# Mutational analysis of a nanobody modelled against a Planctomycetales stress protein

Target, a Planctomycetales stress protein or possibly one domain of it: MAVQHMVWIRFKPEVSPERIRDHLDNLRSVRDRVPGVVELVIGENFTDRADGYTHGMIVTFNDRASLESYLPHPEHVKAAGPLRDDAQLMAMDIEH

Starting nanobody (VHH): QVQLQESGGGLVQPGGSLRLSCAASGSSISTYYMGWYRQDPGKGRELVALITRSGSTYYAGSVKGRFTISRDNAKNTVYLEMSSLKPEDTAVYYCNADRIDRSYKYSEFWGQGTQVTVSS

Co-folded model of the target and the binder:
Amino acid sequence: MAVQHMVWIRFKPEVSPERIRDHLDNLRSVRDRVPGVVELVIGENFTDRADGYTHGMIVTFNDRASLESYLPHPEHVKAAGPLRDDAQLMAMDIEH
Amino acid sequence: QVQLQESGGGLVQPGGSLRLSCAASGSSISTYYMGWYRQDPGKGRELVALITRSGSTYYAGSVKGRFTISRDNAKNTVYLEMSSLKPEDTAVYYCNADRIDRSYKYSEFWGQGTQVTVSS
Repeated sequence: MAVQHMVWIRFKPEVSPERIRDHLDNLRSVRDRVPGVVELVIGENFTDRADGYTHGMIVTFNDRASLESYLPHPEHVKAAGPLRDDAQLMAMDIEH
Repeated sequence: QVQLQESGGGLVQPGGSLRLSCAASGSSISTYYMGWYRQDPGKGRELVALITRSGSTYYAGSVKGRFTISRDNAKNTVYLEMSSLKPEDTAVYYCNADRIDRSYKYSEFWGQGTQVTVSS
């Protein structure tokens, strides 16, 4: 069963556009650095239904085990760790 | 290309402090994510602290509140201030530089390591 790991990102007001771009670049690099990532897309929200969250990311895996390996993976931690200093995150995981 | 040289390791008693330095040459570190990793014999390297190009930081839970990473781009140097050291902090500490491209290309470089030993 494929897994979609969905992340909503709300950057803190004081975080500069340059710092935001830096985080997005780092997150995009995870696609090629972490085994088991089938697809990764990240972008700026363009509607008004996200309760102030400004960016969204979807990471696709083949199974739950790949998601579980991804979360502690050093390259994921390198991207996600600094992000938590600059943003509020919400995540949801589904199978299909 | 960037070359990295760590210094400041040594023997220290529990509760003590050390300051590790990582001097870079060949290129400016201003475009790099900089990090400190540590390694016990026979184990893989674990991320200890990270500082992004723009100054955001991350710390492993086991060191948060005791270690501080900083960067001085003008001196092309990264530091790890370690306080309240414990025997569990004994390891070889490595400096890491990683430049992440928007096109998913990147370059990653490592120093040769500096030994930190915490023992009474």

The site lay on target helices. One side presented Arg19, Asp22, Asn26 and Arg33, and the other ran from Glu75 to Asp86, including Lys78 and Pro82. The starting nanobody met this mixture of charged and nonpolar groups with Tyr33 of CDR1, much of CDR2 and part of CDR3. Numbering was sequential along each chain and followed no antibody scheme.

All structures and binding effects described here came from computation, and none was measured. At each step, a script introduced mutations into the best nanobody so far, termed the template, against which the variant was judged. The template carried over unchanged except where stated.

## Step 1: p.Arg53Trp

The CDR2 mutation p.Arg53Trp was predicted to be very harmful. Arg53 had lain against target Asp22 and formed a salt bridge with it, whereas the variant could not be placed reliably. A rigid, neutral indole was probably a poor substitute for a flexible cation beside this carboxylate.

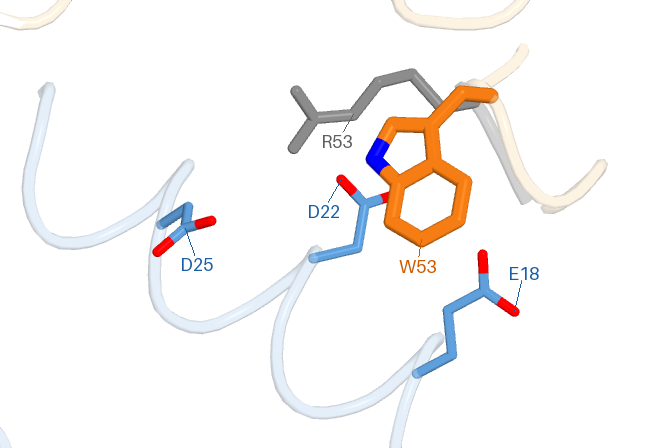
The mutation p.Arg53Trp, overlaid on the template's pose near target Glu18, Asp22 and Asp25, with the old side chain gray, the new one orange and target residues blue. Each close-up shows one of several predicted models, with close polar atoms joined by dashes; only those that persist from model to model count as bonds in the text.

## Step 2: p.Arg53Val

With p.Arg53Val, the nanobody was a poorer predicted binder, and its position on the target was uncertain. Small and large neutral replacements had now both fallen short, suggesting that arginine's charge and reach toward target Asp22 mattered.

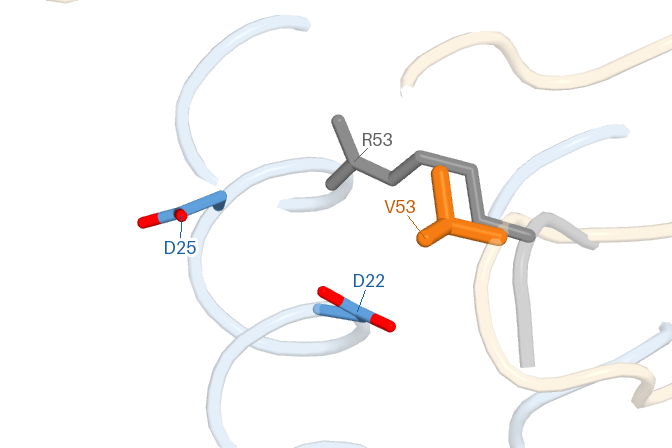
The mutation p.Arg53Val beside target Asp22 and Asp25.

## Step 3: p.Tyr33Asn, p.Ser56Thr, p.Tyr58Gln and p.Arg102Phe

Together, p.Tyr33Asn, p.Ser56Thr, p.Tyr58Gln and p.Arg102Phe produced a large predicted loss. In the template, Tyr33 had hydrogen-bonded to target Asp22 and Ser56 to target Arg19 and Asp86. Tyr58 had covered target Val77, Gly81 and Pro82, while Arg102 only grazed target Asp25. No dependable complex emerged, and the loss could not be assigned to one mutation.

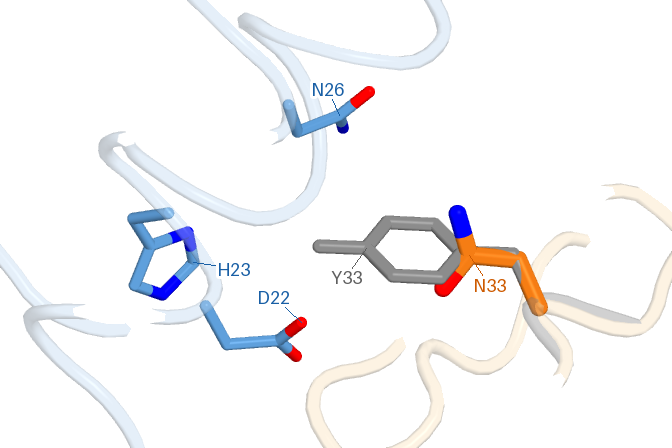
The mutation p.Tyr33Asn, overlaid on the template's pose near target Asp22, His23 and Asn26.

## Step 4: p.Ser54Thr

In CDR2, p.Ser54Thr was expected to enhance affinity. Ser54 had touched target Arg19 and hydrogen-bonded to Asp22. Thr54 gave up that bond but nestled against target Glu18, Arg19 and Asp22, with a backbone hydrogen bond to Arg19. Its extra methyl group plausibly fitted the helix surface more closely. This variant became the template.

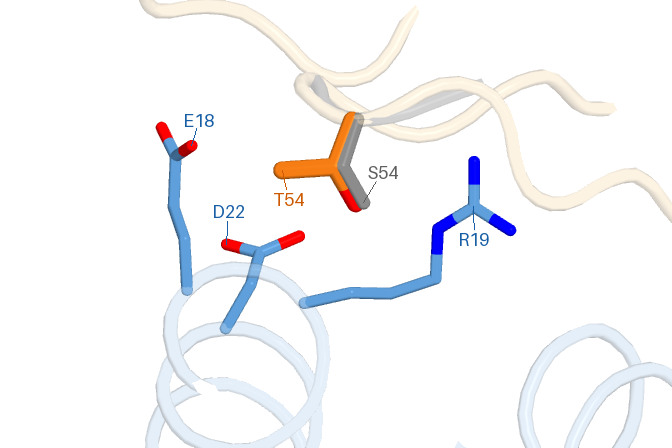
The mutation p.Ser54Thr among target Glu18, Arg19 and Asp22.

## Step 5: p.Ile100Val

A predicted loss followed p.Ile100Val in CDR3. Ile100 had rested on target Asn26 and Arg33, but the shorter valine reached only Asn26. Binder Tyr33 also lost its hydrogen bond to the backbone of target Asp22. In this setting, isoleucine's extra carbon apparently helped to seat the loops.

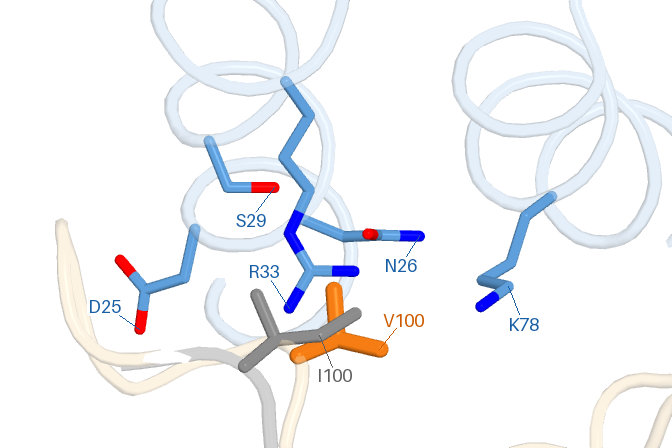
The mutation p.Ile100Val with target Asp25, Asn26, Ser29, Arg33 and Lys78.

## Step 6: p.Thr52Asp, p.Thr54Asp, p.Ser56Arg and p.Glu108Lys

The combination of p.Thr52Asp, p.Thr54Asp, p.Ser56Arg and p.Glu108Lys was a far poorer predicted binder, with no trustworthy binding mode. The binder's Thr52 had contacted target Pro82, its Ser56 had bonded to Arg19, His23 and Asp86, and its Glu108 had paired with Lys78. Asp54 risked repulsion from target Glu18 and Asp22, and Lys108 from target Lys78, although neither effect was isolated.

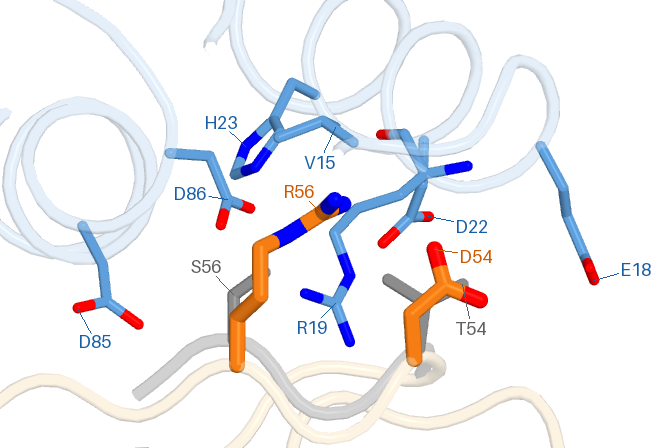
The mutations p.Ser56Arg and p.Thr54Asp, overlaid on the template's pose near target Glu18, Arg19, Asp22, His23 and Asp86.

## Step 7: p.Tyr33Pro

The CDR1 mutation p.Tyr33Pro was expected to reduce affinity sharply, and the complex became ill-defined. Tyr33 had hydrogen-bonded to target Asp22 and leaned on Asp22 and Asn26. Proline offered no hydrogen-bond donor and may also have distorted the binder's backbone.

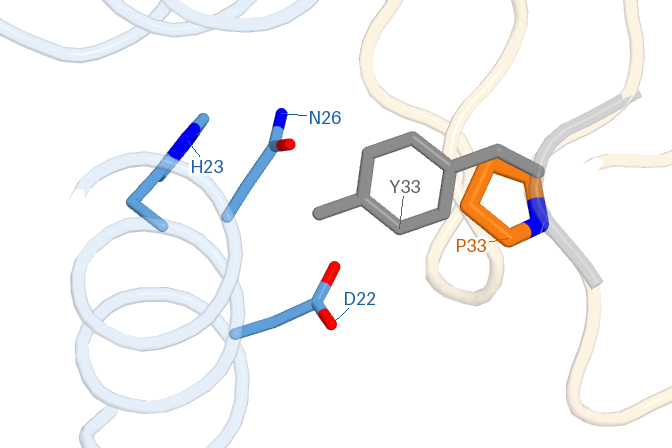
The mutation p.Tyr33Pro, overlaid on the template's pose near target Asp22, His23 and Asn26.

## Step 8: p.Thr54Ala

The mutation p.Thr54Ala was predicted to be harmful. Alanine retained the backbone hydrogen bond to target Arg19 and contact with Arg19 and Asp22, but no longer reached Glu18. Since both serine and alanine trailed threonine, the fuller, branched side chain seemed to supply the advantage.

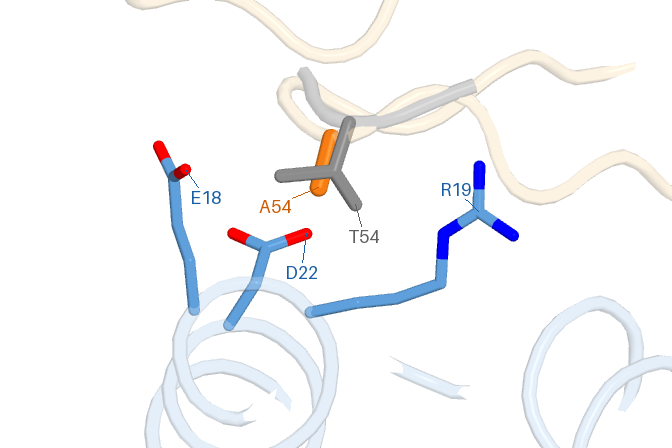
The mutation p.Thr54Ala beside target Glu18, Arg19 and Asp22.

## Step 9: p.Tyr33Asn

On its own, p.Tyr33Asn gave a large predicted gain and was carried forward. Tyrosine's bonds to target Asp22 gave way to a hydrogen bond between Asn33 and target Asn26. Elsewhere, binder Arg53 gained a salt bridge to target Glu18, while binder Thr54 and Asn96 bonded to target Asp22 and Lys78, respectively. Binder Ser56 released target Arg19, and binder Asp98 moved away from both target Arg33 and the like-charged Glu75.

Removing the ring may have let the loops settle more favorably. The loss in step 3 therefore probably reflected the accompanying mutations or the earlier template.

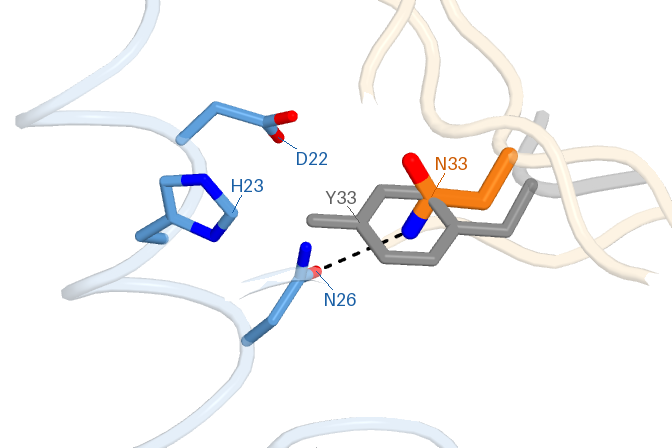
The mutation p.Tyr33Asn with target Asp22, His23 and Asn26.

## Step 10: p.Leu50Tyr, p.Arg53Tyr, p.Thr57Lys and p.Tyr104Leu

Combining p.Leu50Tyr, p.Arg53Tyr, p.Thr57Lys and p.Tyr104Leu was predicted to be severely harmful, leaving the docking unresolved. Binder Leu50 had sat against target Lys78 and Pro82, whereas Thr57 and Tyr104 were peripheral. Removing Arg53, now paired with target Glu18 and Asp22, was a likely contributor given steps 1 and 2.

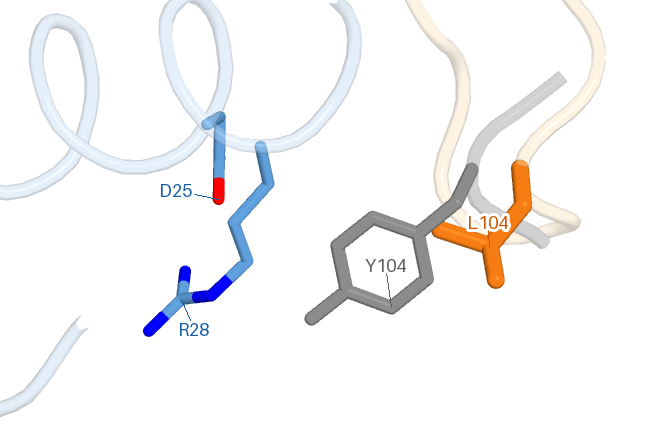
The mutation p.Tyr104Leu, overlaid on the template's pose near target Asp25 and Arg28.

## Step 11: p.Leu50Met, p.Tyr58Phe, p.Ile100Val and p.Tyr106Trp

The set p.Leu50Met, p.Tyr58Phe, p.Ile100Val and p.Tyr106Trp brought a large predicted loss and no credible placement. Though chemically conservative, all affected contact residues. Binder Tyr106, for example, had hydrogen-bonded to target Arg33 and Lys78 and lain along Arg33. Tryptophan lacked its hydroxyl, but the individual contributions remained unknown.

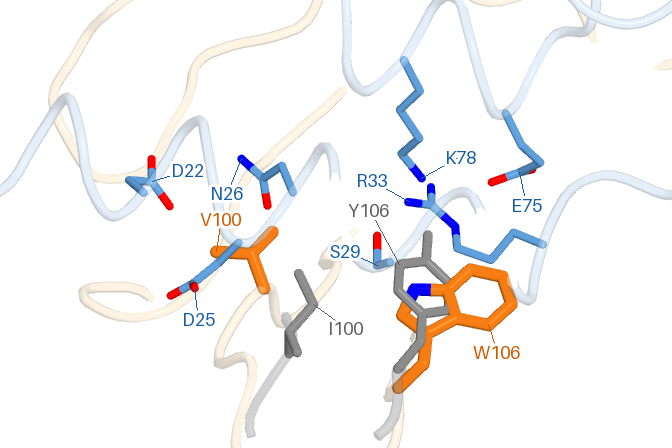
The mutations p.Tyr106Trp and p.Ile100Val, overlaid on the template's pose near target Asn26, Ser29, Arg33 and Lys78.

## Step 12: p.Leu50Tyr, p.Thr52Ser, p.Tyr104Asn and p.Glu108Asn

With p.Leu50Tyr, p.Thr52Ser, p.Tyr104Asn and p.Glu108Asn, affinity was expected to fall steeply. Binder Leu50 and Thr52 had both touched target Pro82, and binder Glu108 had formed a salt bridge with target Lys78. Reshaping that nonpolar contact while removing the charge may have been costly, but the model was too uncertain to show how.

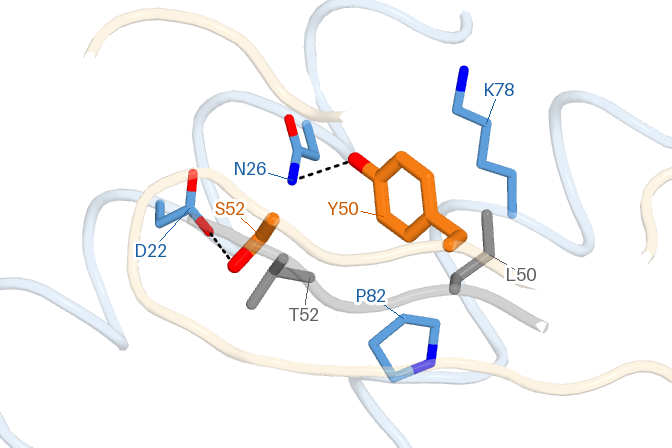
The mutations p.Leu50Tyr and p.Thr52Ser with target Asp22, Asn26, Lys78 and Pro82.

## Step 13: p.Asp98Ala

In CDR3, p.Asp98Ala made a much poorer predicted binder, for which no convincing complex was found. Asp98 had formed a salt bridge with target Lys78, which alanine could not supply. This pointed to the carboxylate as an anchor that the nearby binder Glu108 could not replace.

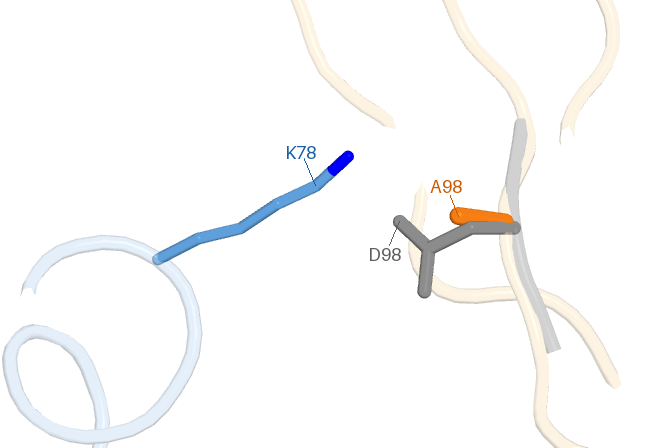
The mutation p.Asp98Ala, overlaid on the template's pose beside target Lys78.

## Step 14: p.Tyr106Ile

The mutation p.Tyr106Ile led to a predicted loss. Isoleucine still lay against target Arg33 but lacked tyrosine's hydrogen bonds to Arg33 and Lys78, and binder Asn96 also let go of Lys78. Binder Thr52 gained a bond to target Asp22, and binder Asp98 regained target Arg33 while approaching Glu75. These changes apparently did not compensate for losing the phenol.

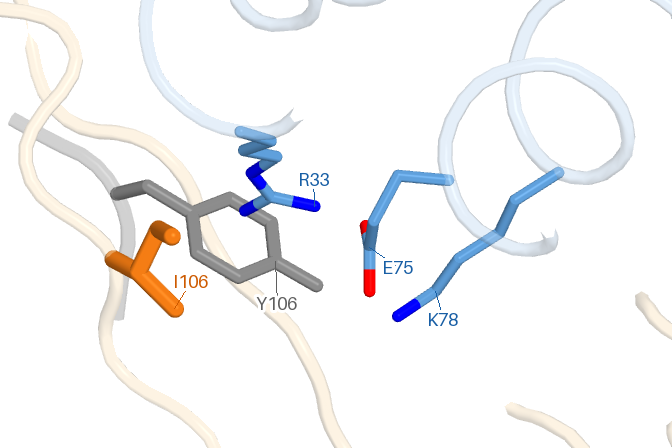
The mutation p.Tyr106Ile among target Arg33, Glu75 and Lys78.

## Step 15: p.Ser56Thr

The CDR2 mutation p.Ser56Thr was predicted to be highly harmful, leaving the binder's orientation in doubt. Ser56 had hydrogen-bonded to target His23 and Asp86 while touching Pro82. Threonine kept a hydroxyl, so crowding by its methyl group was a plausible cause. This mutation may also have contributed to the loss in step 3.

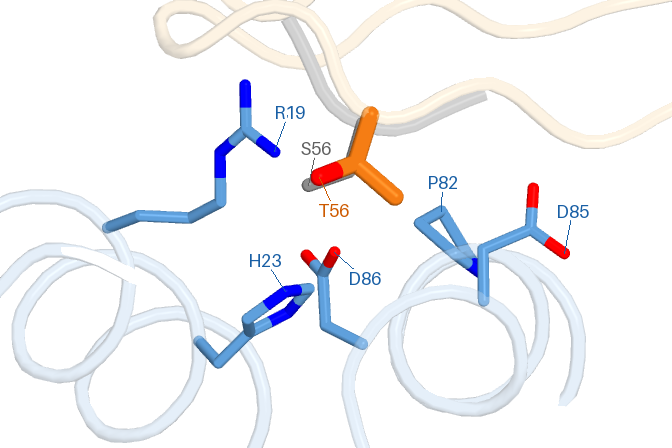
The mutation p.Ser56Thr, overlaid on the template's pose near target Arg19, His23, Pro82 and Asp86.

## Step 16: p.Leu50Tyr, p.Gly55Ala, p.Tyr58Trp and p.Asn96Asp

Jointly, p.Leu50Tyr, p.Gly55Ala, p.Tyr58Trp and p.Asn96Asp were expected to reduce affinity. Tyr50 and Trp58 kept their predecessors' partners, and Ala55 remained marginal, but Asp96 only brushed target Lys78, to which Asn96 had hydrogen-bonded. Binder Leu47, Ser56 and Tyr106 gained contacts with target Lys78, Arg19 and Glu75, respectively. These mixed changes did not clearly explain the outcome.

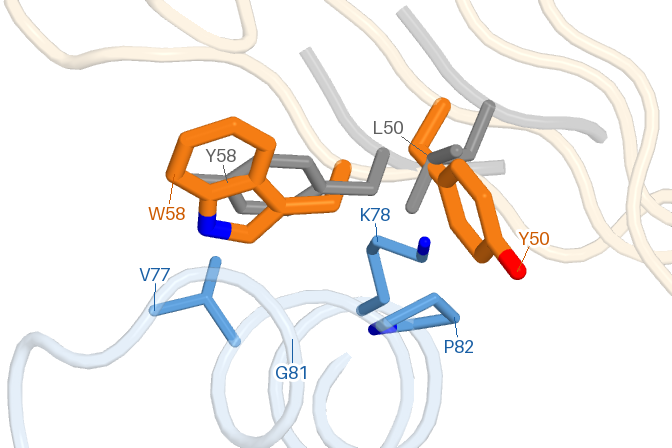
The mutations p.Tyr58Trp and p.Leu50Tyr against target Val77, Lys78, Gly81 and Pro82.

## Step 17: p.Arg53Ile, p.Thr57Ile, p.Tyr58Trp and p.Tyr104Phe

A large predicted loss accompanied p.Arg53Ile, p.Thr57Ile, p.Tyr58Trp and p.Tyr104Phe, and no reliable arrangement was obtained. Binder positions 57 and 104 had made little contact, and Trp58 had been accommodated in step 16. Suspicion thus fell on losing the salt bridges from Arg53 to target Glu18 and Asp22.

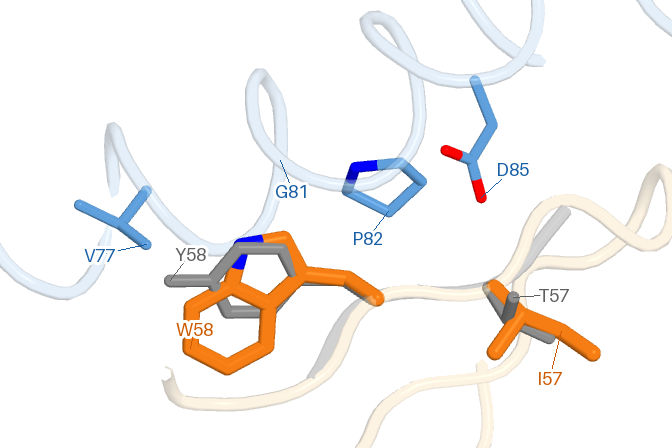
The mutations p.Tyr58Trp and p.Thr57Ile, overlaid on the template's pose near target Val77, Gly81, Pro82 and Asp85.

## Step 18: p.Asn33Arg, p.Tyr58Phe, p.Ile100Val and p.Glu108Asp

The combination of p.Asn33Arg, p.Tyr58Phe, p.Ile100Val and p.Glu108Asp was predicted to be helpful and became the template. Binder position 33 exchanged its bond to target Asn26 for a salt bridge with Glu75, despite approaching the target's own Arg33 and Lys78. Phe58 still covered target Val77, Gly81 and Pro82, and Val100 kept target Asn26 and Ser29. The shorter Asp108 made no lasting contact, leaving both target Lys78 and the repulsive Glu75.

Binder Thr52 and Thr54 gained hydrogen bonds to target Asp22. Conversely, binder Ser56 left target Pro82, binder Asn96 and Tyr106 lost bonds to target Lys78 and Arg33, respectively, and binder Asp98 neared target Glu75. The new salt bridge may have helped, but no mutation could be credited alone. Valine at 100, unfavorable in step 5, was at least tolerated here.

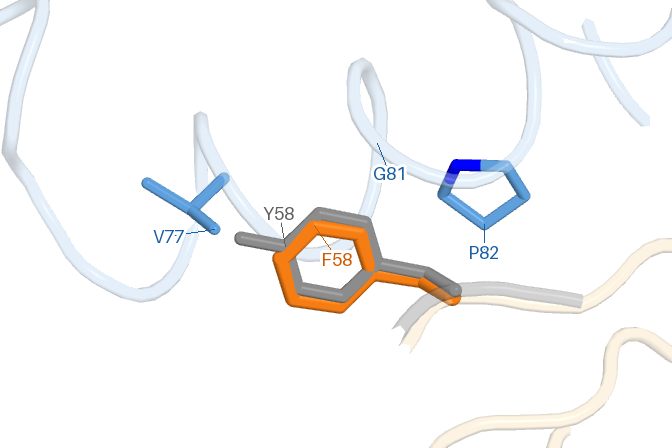
The mutation p.Tyr58Phe over target Val77, Gly81 and Pro82.

## Step 19: p.Leu50Arg

The mutation p.Leu50Arg was expected to reduce affinity greatly, and the variant found no well-supported position. Leu50 had provided a nonpolar surface for target Lys78 and Pro82. Arginine probably introduced repulsion beside that lysine and a charge that was hard to bury.

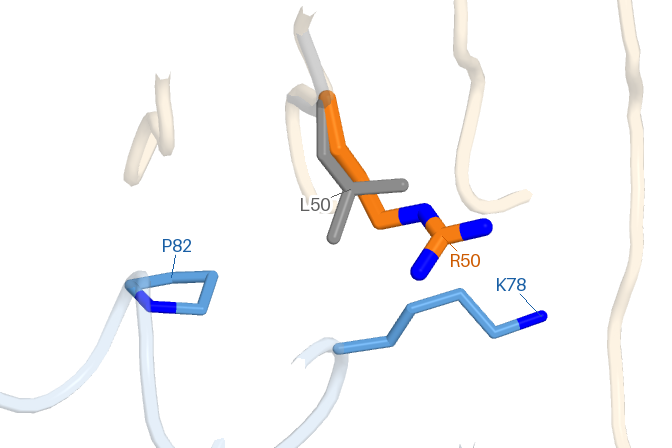
The mutation p.Leu50Arg, overlaid on the template's pose near target Lys78 and Pro82.

## The resulting design and the target's preferences

The best design came from step 18 and differed from the start by p.Tyr33Arg, p.Ser54Thr, p.Tyr58Phe, p.Ile100Val and p.Glu108Asp. It was a far better predicted binder than the starting nanobody, with a confidently modelled interface.

Final sequence: QVQLQESGGGLVQPGGSLRLSCAASGSSISTYRMGWYRQDPGKGRELVALITRTGSTFYAGSVKGRFTISRDNAKNTVYLEMSSLKPEDTAVYYCNADRVDRSYKYSDFWGQGTQVTVSS

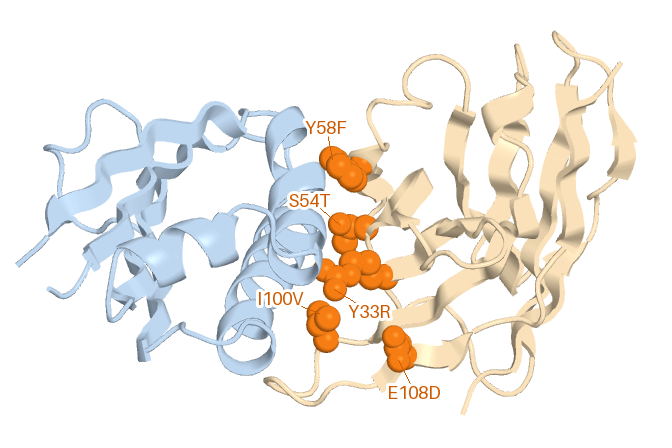
The whole final complex, with the target pale blue, the binder pale orange and side chains differing from the start shown as orange spheres.

The predictions favored complementary charges at either side of the site: binder Arg53 against target Glu18 and Asp22, and binder Asp98 against target Lys78 and Arg33. They also favored small hydroxyl residues in CDR2, with Thr52 and Thr54 bonding to target Asp22 and unbranched Ser56 to target His23 and Asp86.

Over the target surface from Val77 to Pro82, the favored binder carried leucine at 50 and an aromatic ring at 58. Tyrosine outperformed isoleucine at binder position 106, beside target Arg33, and position 100 held a branched aliphatic residue whose suitable size appeared to depend on context. At binder position 33, a polar side chain reaching target Asn26 or Glu75 was preferred, although arginine was tested only in combination.

The predictions argued against neutralizing binder positions 53 or 98, shrinking Thr54, branching Ser56, and placing proline at 33 or a positive charge at 50.